Redesigning a nanobody against a molybdopterin synthase subunit

The target is the molybdopterin synthase sulfur carrier subunit from the Terrabacteria group, possibly a single domain of it: MATVLLPGSLLALFPGVGRRHEIEGDTVAAVLVELDRSVPGIRDRLVEAGPRLRPHINVFVDGEPANLATAVPPSAVIHVLPAVSGGR

The starting binder is a nanobody: QLQLVESGGGLVQPGGSLRLSCEASGFTVSSYPMGWYRQAPGKQRELVAYIFTKGYTFYADSVKGRFTISRDNAKNTVYLQMNSLRPEDTAIYYCAKDDEEADYDDYLYWGKGTPVTVSS

A model of the two together, with the target as the first chain:
Amino acid sequence: MATVLLPGSLLALFPGVGRRHEIEGDTVAAVLVELDRSVPGIRDRLVEAGPRLRPHINVFVDGEPANLATAVPPSAVIHVLPAVSGGR
Amino acid sequence: QLQLVESGGGLVQPGGSLRLSCEASGFTVSSYPMGWYRQAPGKQRELVAYIFTKGYTFYADSVKGRFTISRDNAKNTVYLQMNSLRPEDTAIYYCAKDDEEADYDDYLYWGKGTPVTVSS
């Protein structure tokens, strides 16, 4: 089970949703599918047709750059960093 | 009692260089991801550079090859070396601590900011 850390700009679009999510998945793609089950609509903000991550969305698995095919080890920490920081 | 104090900003001509410093107290900079953000007038605050606890770095496309984030753990300080500065780099630059344990949208702890103006 991986920990997904969402950025403030994304959280502003989903009121009441927390920053930290414990999600099952063997790849970034699988994790984002499972995250969408908990937060309906969030995957569409991160992934575009292809499928691929949207151009201004940056994902890191344990601090290393990742794409949708990147493997997610057990207990991995996944950061989602957009180019623009959300306000408070 | 966390504190981040940025310094090193100022007025510089295009093509010049500045080094920003962010001195932290109340926590160890190597224990958390740290970032530099900037905000130009009328714009949203944007990520410029980010350093993970393991030392991997990330840069916005607009600054790649010109800016370098680093840290000095003995001084508990994060730096932003800014080279080949352009007028569009003009902004207030903020240091931030990423509190990975926070479960709320206010997970970044911000410094006070240091203004940078790139102008003839």

The site includes target strand residues Arg20, Phe60, His79 and Leu81, and loops carrying Arg19, Pro65 and Ala83. Numbering runs sequentially along each chain, not by an antibody scheme. All structures and binding changes here are computed predictions, not measurements.

Q: Binder Asp98 forms a salt bridge with target Arg19, and binder Asp103 hydrogen-bonds to the target backbone at Arg19 and Arg20. Does changing aspartate 98 to leucine and aspartate 103 to glutamine improve binding?

A: No, predicted binding is far worse. No reliable pose emerges, and this variant cannot separate the two effects.

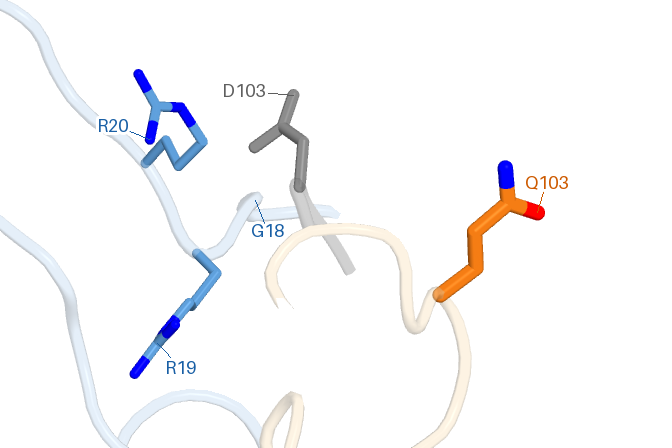
Aspartate 103 to glutamine, laid onto the earlier pose (old side chain gray, new orange), with target Gly18, Arg19 and Arg20 in blue. These views use one predicted model apiece and draw its polar contacts as dashes; a bond that most other predictions lack is treated as absent in the text.

Q: Binder Phe58 rests against target Asn58 and Phe60. With phenylalanine 58 to glutamine, should the variant bind worse than the incumbent, the best design so far?

A: Yes, it is predicted to bind worse, and its placement is uncertain. A polar amide probably covers target Phe60 less well than a ring.

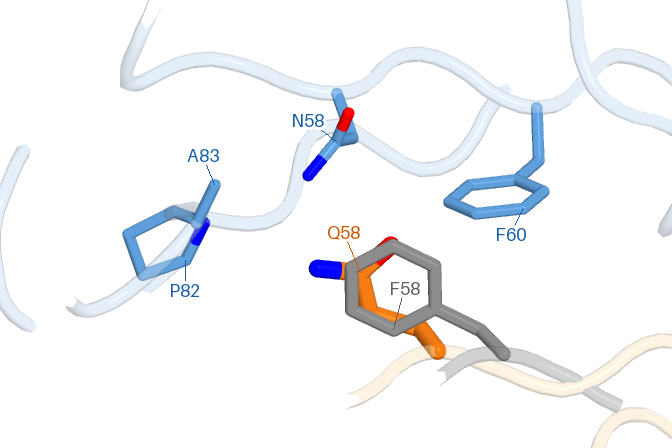
Phenylalanine 58 to glutamine, near target Asn58 and Phe60.

Q: At that same contact, how does phenylalanine 58 to tyrosine alter the interaction?

A: The modelled interaction is about the same, so Phe58 stays. Tyrosine keeps the packing and hydrogen-bonds to target Asn58, which may only repay the cost of taking its hydroxyl out of water.

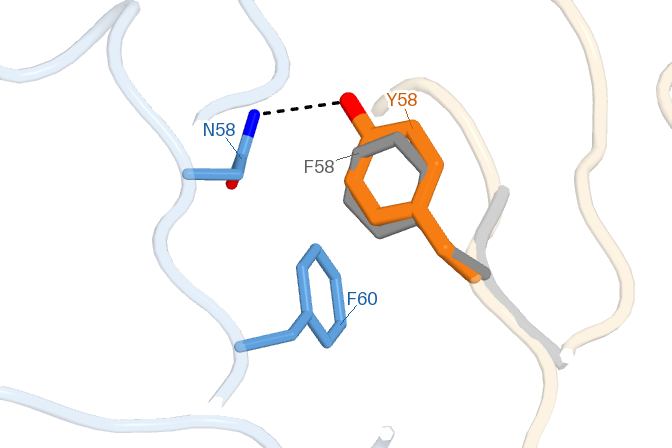
Phenylalanine 58 to tyrosine, near target Asn58 and Phe60.

Q: Does aspartate 98 to leucine alone, replacing the salt-bridge partner of target Arg19, gain or lose affinity?

A: It loses much predicted affinity and has no dependable pose. Leucine cannot pair with arginine's charge, suggesting that this bridge anchors the binder's CDR3 loop.

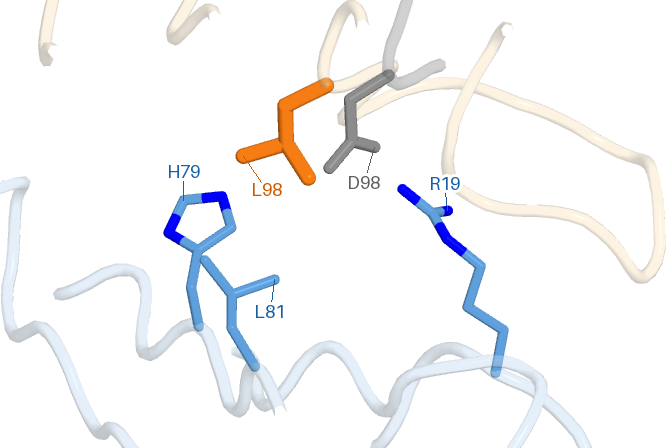
Aspartate 98 to leucine, near target Arg19, His79 and Leu81.

Q: Binder Glu101 only grazes target Arg20. Does glutamate 101 to aspartate improve binding?

A: No, predicted binding stays about the same, and Glu101 remains. The shorter acid is just as peripheral.

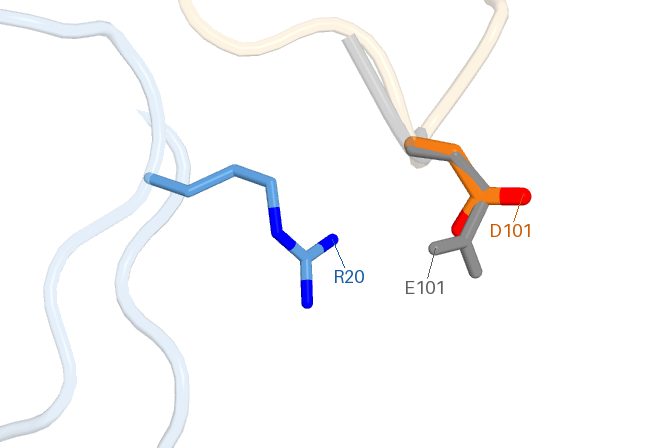
Glutamate 101 to aspartate, near target Arg20.

Q: Binder Asp103 lies against target Arg20 and bonds to the backbone there and at Arg19. With aspartate 103 to glutamine alone, should binding be worse than the incumbent's?

A: No, it is predicted to be better, and this variant becomes the incumbent. Gln103 pairs backbone to backbone with target Arg19 and still bonds to Arg20's backbone, while binder Glu101 gains a salt bridge with target Arg20. The longer, neutral side chain may let the loop settle better. The earlier paired loss therefore points to Leu98.

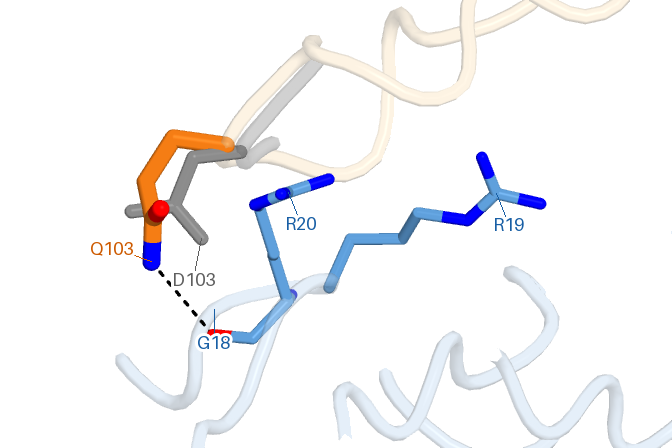
Aspartate 103 to glutamine, near target Gly18, Arg19 and Arg20.

Q: Binder Glu100 touches target Leu5 and hydrogen-bonds to His79 and, through its backbone, Arg20. How does glutamate 100 to isoleucine alter the interaction?

A: The computed interaction hardly changes, so Glu100 stays. Isoleucine keeps the other contacts but loses the bond to target His79, which seems dispensable.

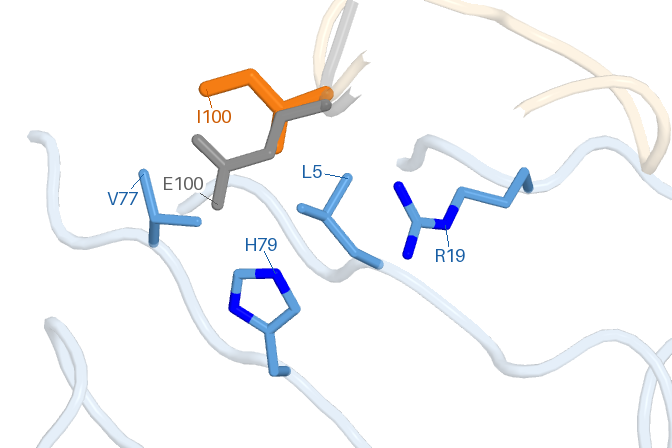
Glutamate 100 to isoleucine, near target Leu5, Val77 and His79.

Q: Binder Tyr56 covers target Gly63, Glu64 and Pro65; binder Asp106 has no lasting contact; binder Tyr107 meets target Pro7, Gly8 and Arg19. Does combining tyrosine 56 to methionine, aspartate 106 to glutamate and tyrosine 107 to aspartate gain or lose affinity?

A: It gains greatly in predicted affinity, and all three are carried forward. Met56 lies against target Phe60 and Pro65, while Glu106 and Asp107 hold no steady contact. Binder Glu46 and Tyr50 gain hydrogen bonds to target Ser85 and His79 respectively, and binder Glu100 releases target Leu5 and His79. Flexible methionine may suit the nonpolar patch, but no single substitution can be credited.

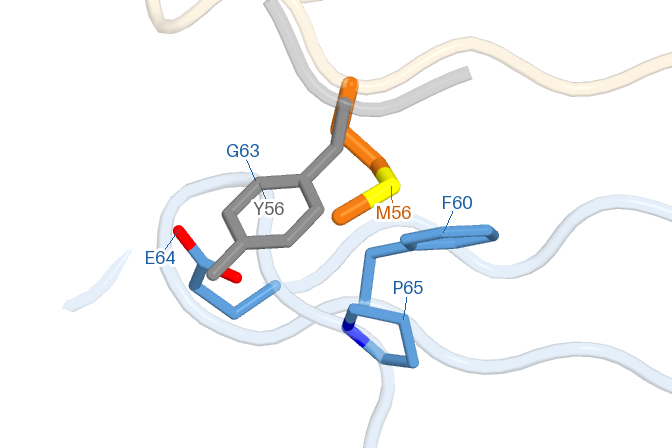
Tyrosine 56 to methionine, near target Phe60, Gly63, Glu64 and Pro65.

Q: Binder Tyr50 and Phe52 both cover target His79 and Leu81, and binder Asp98 bonds to target Arg19 and His79. Do tyrosine 50 to glutamine, phenylalanine 52 to isoleucine and aspartate 98 to tyrosine improve binding?

A: No, predicted binding is far worse, with no trustworthy pose. Losing Asp98 again could suffice, though removing the aromatic rings at 50 and 52 may contribute.

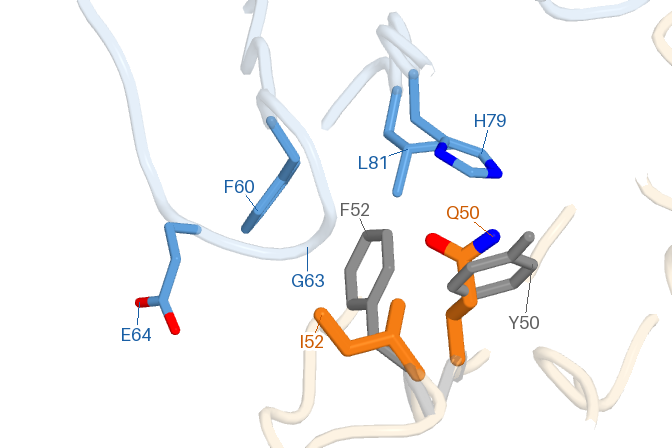
Phenylalanine 52 to isoleucine and tyrosine 50 to glutamine, laid onto the earlier pose near target Phe60, His79 and Leu81.

Q: Binder Glu101 pairs with target Arg20, while binder Ala102 and Gln103 make backbone bonds to target Arg19. With glutamate 101, alanine 102 and glutamine 103 each changed to aspartate, should binding be worse than the incumbent's?

A: Yes, far worse in the prediction, and the pose shifts. Asp101 loses the salt bridge and Asp102 only brushes target Arg19, though Asp103 keeps its backbone bond there. Crowded acids may repel one another and distort the loop.

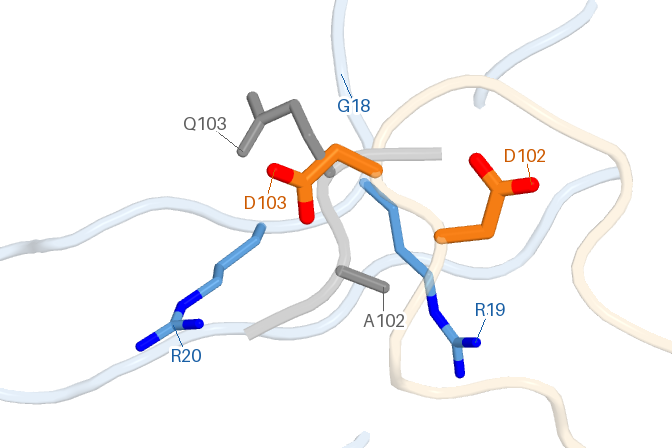
Glutamine 103 to aspartate and alanine 102 to aspartate, near target Gly18, Arg19 and Arg20.

Q: Binder Phe52 sits among target Phe60, Gly63, His79 and Leu81, and binder Asp99's backbone bonds to target Arg19. How do phenylalanine 52 to tryptophan and aspartate 99 to alanine alter the interaction?

A: The predicted interaction is sharply diminished, and the binder cannot be placed reliably. Tryptophan may be too bulky here, but Ala99 could also be responsible.

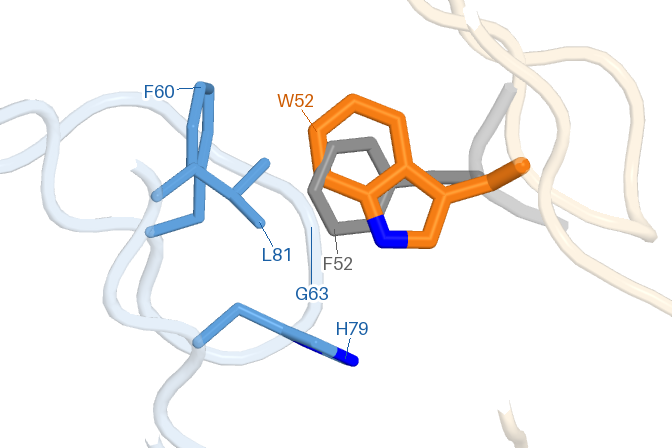
Phenylalanine 52 to tryptophan, near target Phe60, Gly63, His79 and Leu81.

Q: Binder Met56 touches target Phe60 and Pro65, and binder Phe58 now spans target Asn58, Phe60 and Leu81 through Ala83. Does methionine 56 to glutamate with phenylalanine 58 to tyrosine gain or lose affinity?

A: It loses predicted affinity. Tyr58 keeps most of the packing and bonds to target Pro82's backbone, but Glu56 sits near target Glu64. Since Tyr58 alone is neutral in the starting design, charge repulsion is the likelier cause.

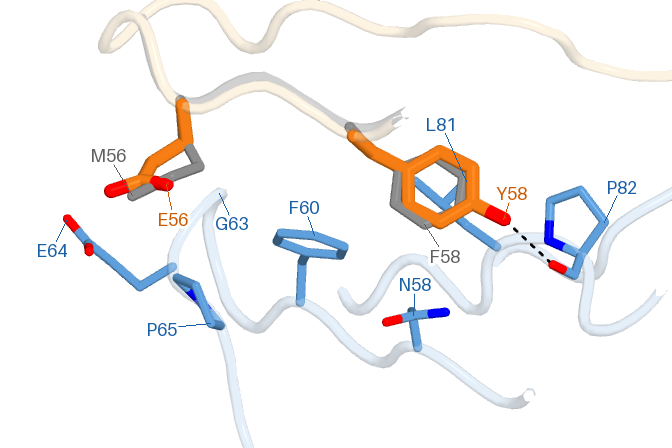
Phenylalanine 58 to tyrosine and methionine 56 to glutamate, near target Phe60, Glu64, Pro65 and Pro82.

Q: Binder Phe52 occupies the target's Phe60 patch, binder Lys54 bonds to target Asp62's backbone, and binder Asp105 pairs with target Arg19. Do phenylalanine 52 to histidine, lysine 54 to tyrosine and aspartate 105 to tyrosine improve binding?

A: No, predicted binding falls steeply, leaving the pose unresolved. A more polar ring, a lost hydrogen bond or a lost salt bridge could each matter.

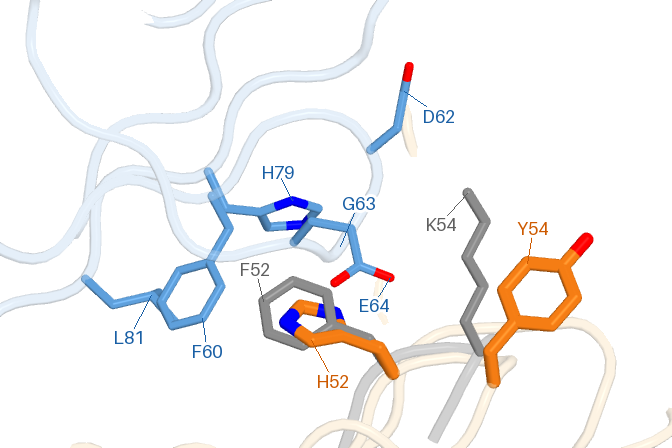
Phenylalanine 52 to histidine and lysine 54 to tyrosine, laid onto the earlier pose near target Phe60, Asp62 and His79.

Q: Binder Ala102, Gln103 and Asp105 all hold target Arg19. With alanine 102 to aspartate, glutamine 103 to aspartate and aspartate 105 to glycine, should binding be worse than the incumbent's?

A: Yes, it is expected to be far worse. The binder shifts, the new aspartates merely skim target Arg19, and Gly105 grazes target Gly8 and Leu11. A loosened grip on Arg19 is a plausible cause.

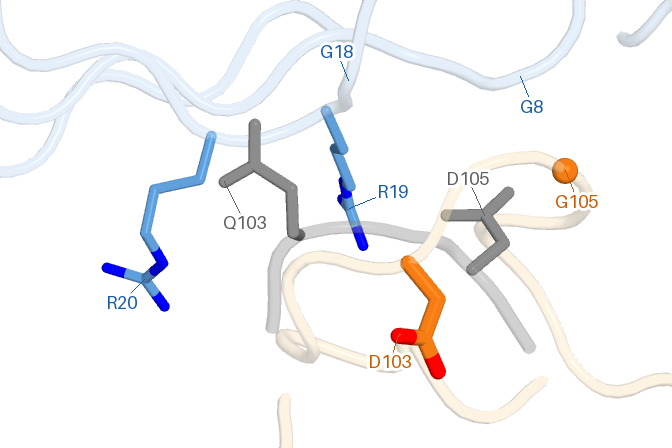
Glutamine 103 to aspartate and aspartate 105 to glycine, near target Gly8, Arg19 and Arg20.

Q: Binder Phe58 reaches from target Asn58 and Phe60 across to Ala83, and binder Asp99's backbone bonds to target Arg19. How do phenylalanine 58 to leucine and aspartate 99 to isoleucine alter the interaction?

A: The modelled interaction is greatly diminished, and the pose moves. Leu58 reaches only target Phe60 and Leu81, while Ile99 trades the backbone bond for contact with target Leu5 and Val77. Either change might unseat the binder.

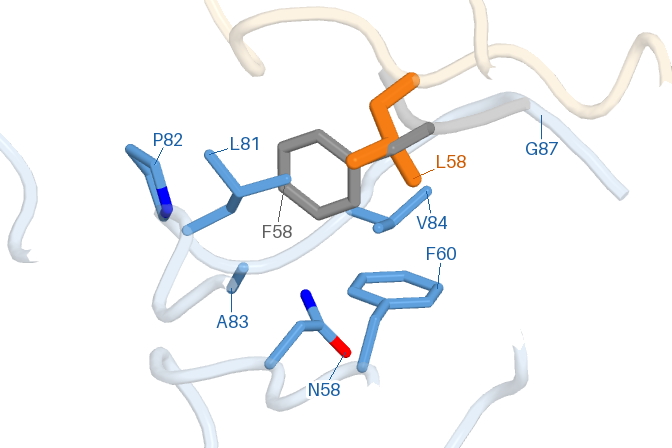
Phenylalanine 58 to leucine, near target Asn58, Phe60, Leu81, Pro82 and Ala83.

Q: Binder Glu101 forms a salt bridge with target Arg20, and binder Ala102's backbone bonds to target Arg19. Does glutamate 101 to arginine with alanine 102 to valine gain or lose affinity?

A: It gains predicted affinity and becomes the incumbent. Arg101 scarcely meets target Arg20, Val102 keeps the backbone bond, and binder Glu100 and Leu108 gain contacts with target Val77 and Arg19 respectively. A less acidic, stiffer loop may outweigh the lost bridge, though neither substitution is tested alone.

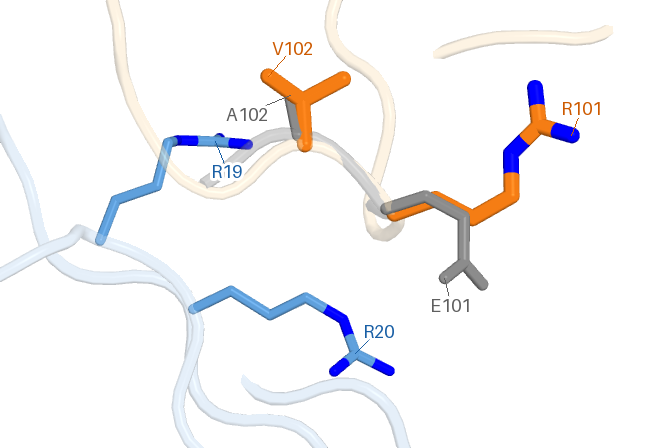
Alanine 102 to valine and glutamate 101 to arginine, near target Arg19 and Arg20.

The best design overall carries Met56, Arg101, Val102, Gln103, Glu106 and Asp107. It has a confidently modelled interface and is predicted to bind far better than the start: QLQLVESGGGLVQPGGSLRLSCEASGFTVSSYPMGWYRQAPGKQRELVAYIFTKGMTFYADSVKGRFTISRDNAKNTVYLQMNSLRPEDTAIYYCAKDDERVQYDEDLYWGKGTPVTVSS

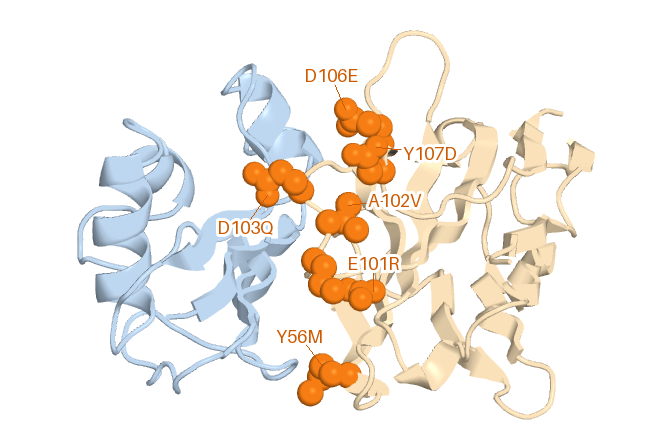
The final complex, with the target pale blue, the binder pale orange and the changed side chains as orange spheres.

Over the target's Phe60, Pro65, His79 and Leu81 surface, the predictions favor a largely nonpolar CDR2: methionine at 56, an aromatic ring at 58, and Tyr50 and Phe52 retained, although those two are only changed alongside other positions. Along target Arg19 and Arg20, they favor binder Asp98, probably Asp105, and backbone hydrogen bonds from CDR3, with glutamine at 103 and a small nonpolar residue at 102. Binder positions 100 and 101 are more forgiving. The predictions argue against removing the charge at 98, putting glutamine at 58, placing an acid at 56 beside target Glu64, or crowding aspartates into 102 and 103.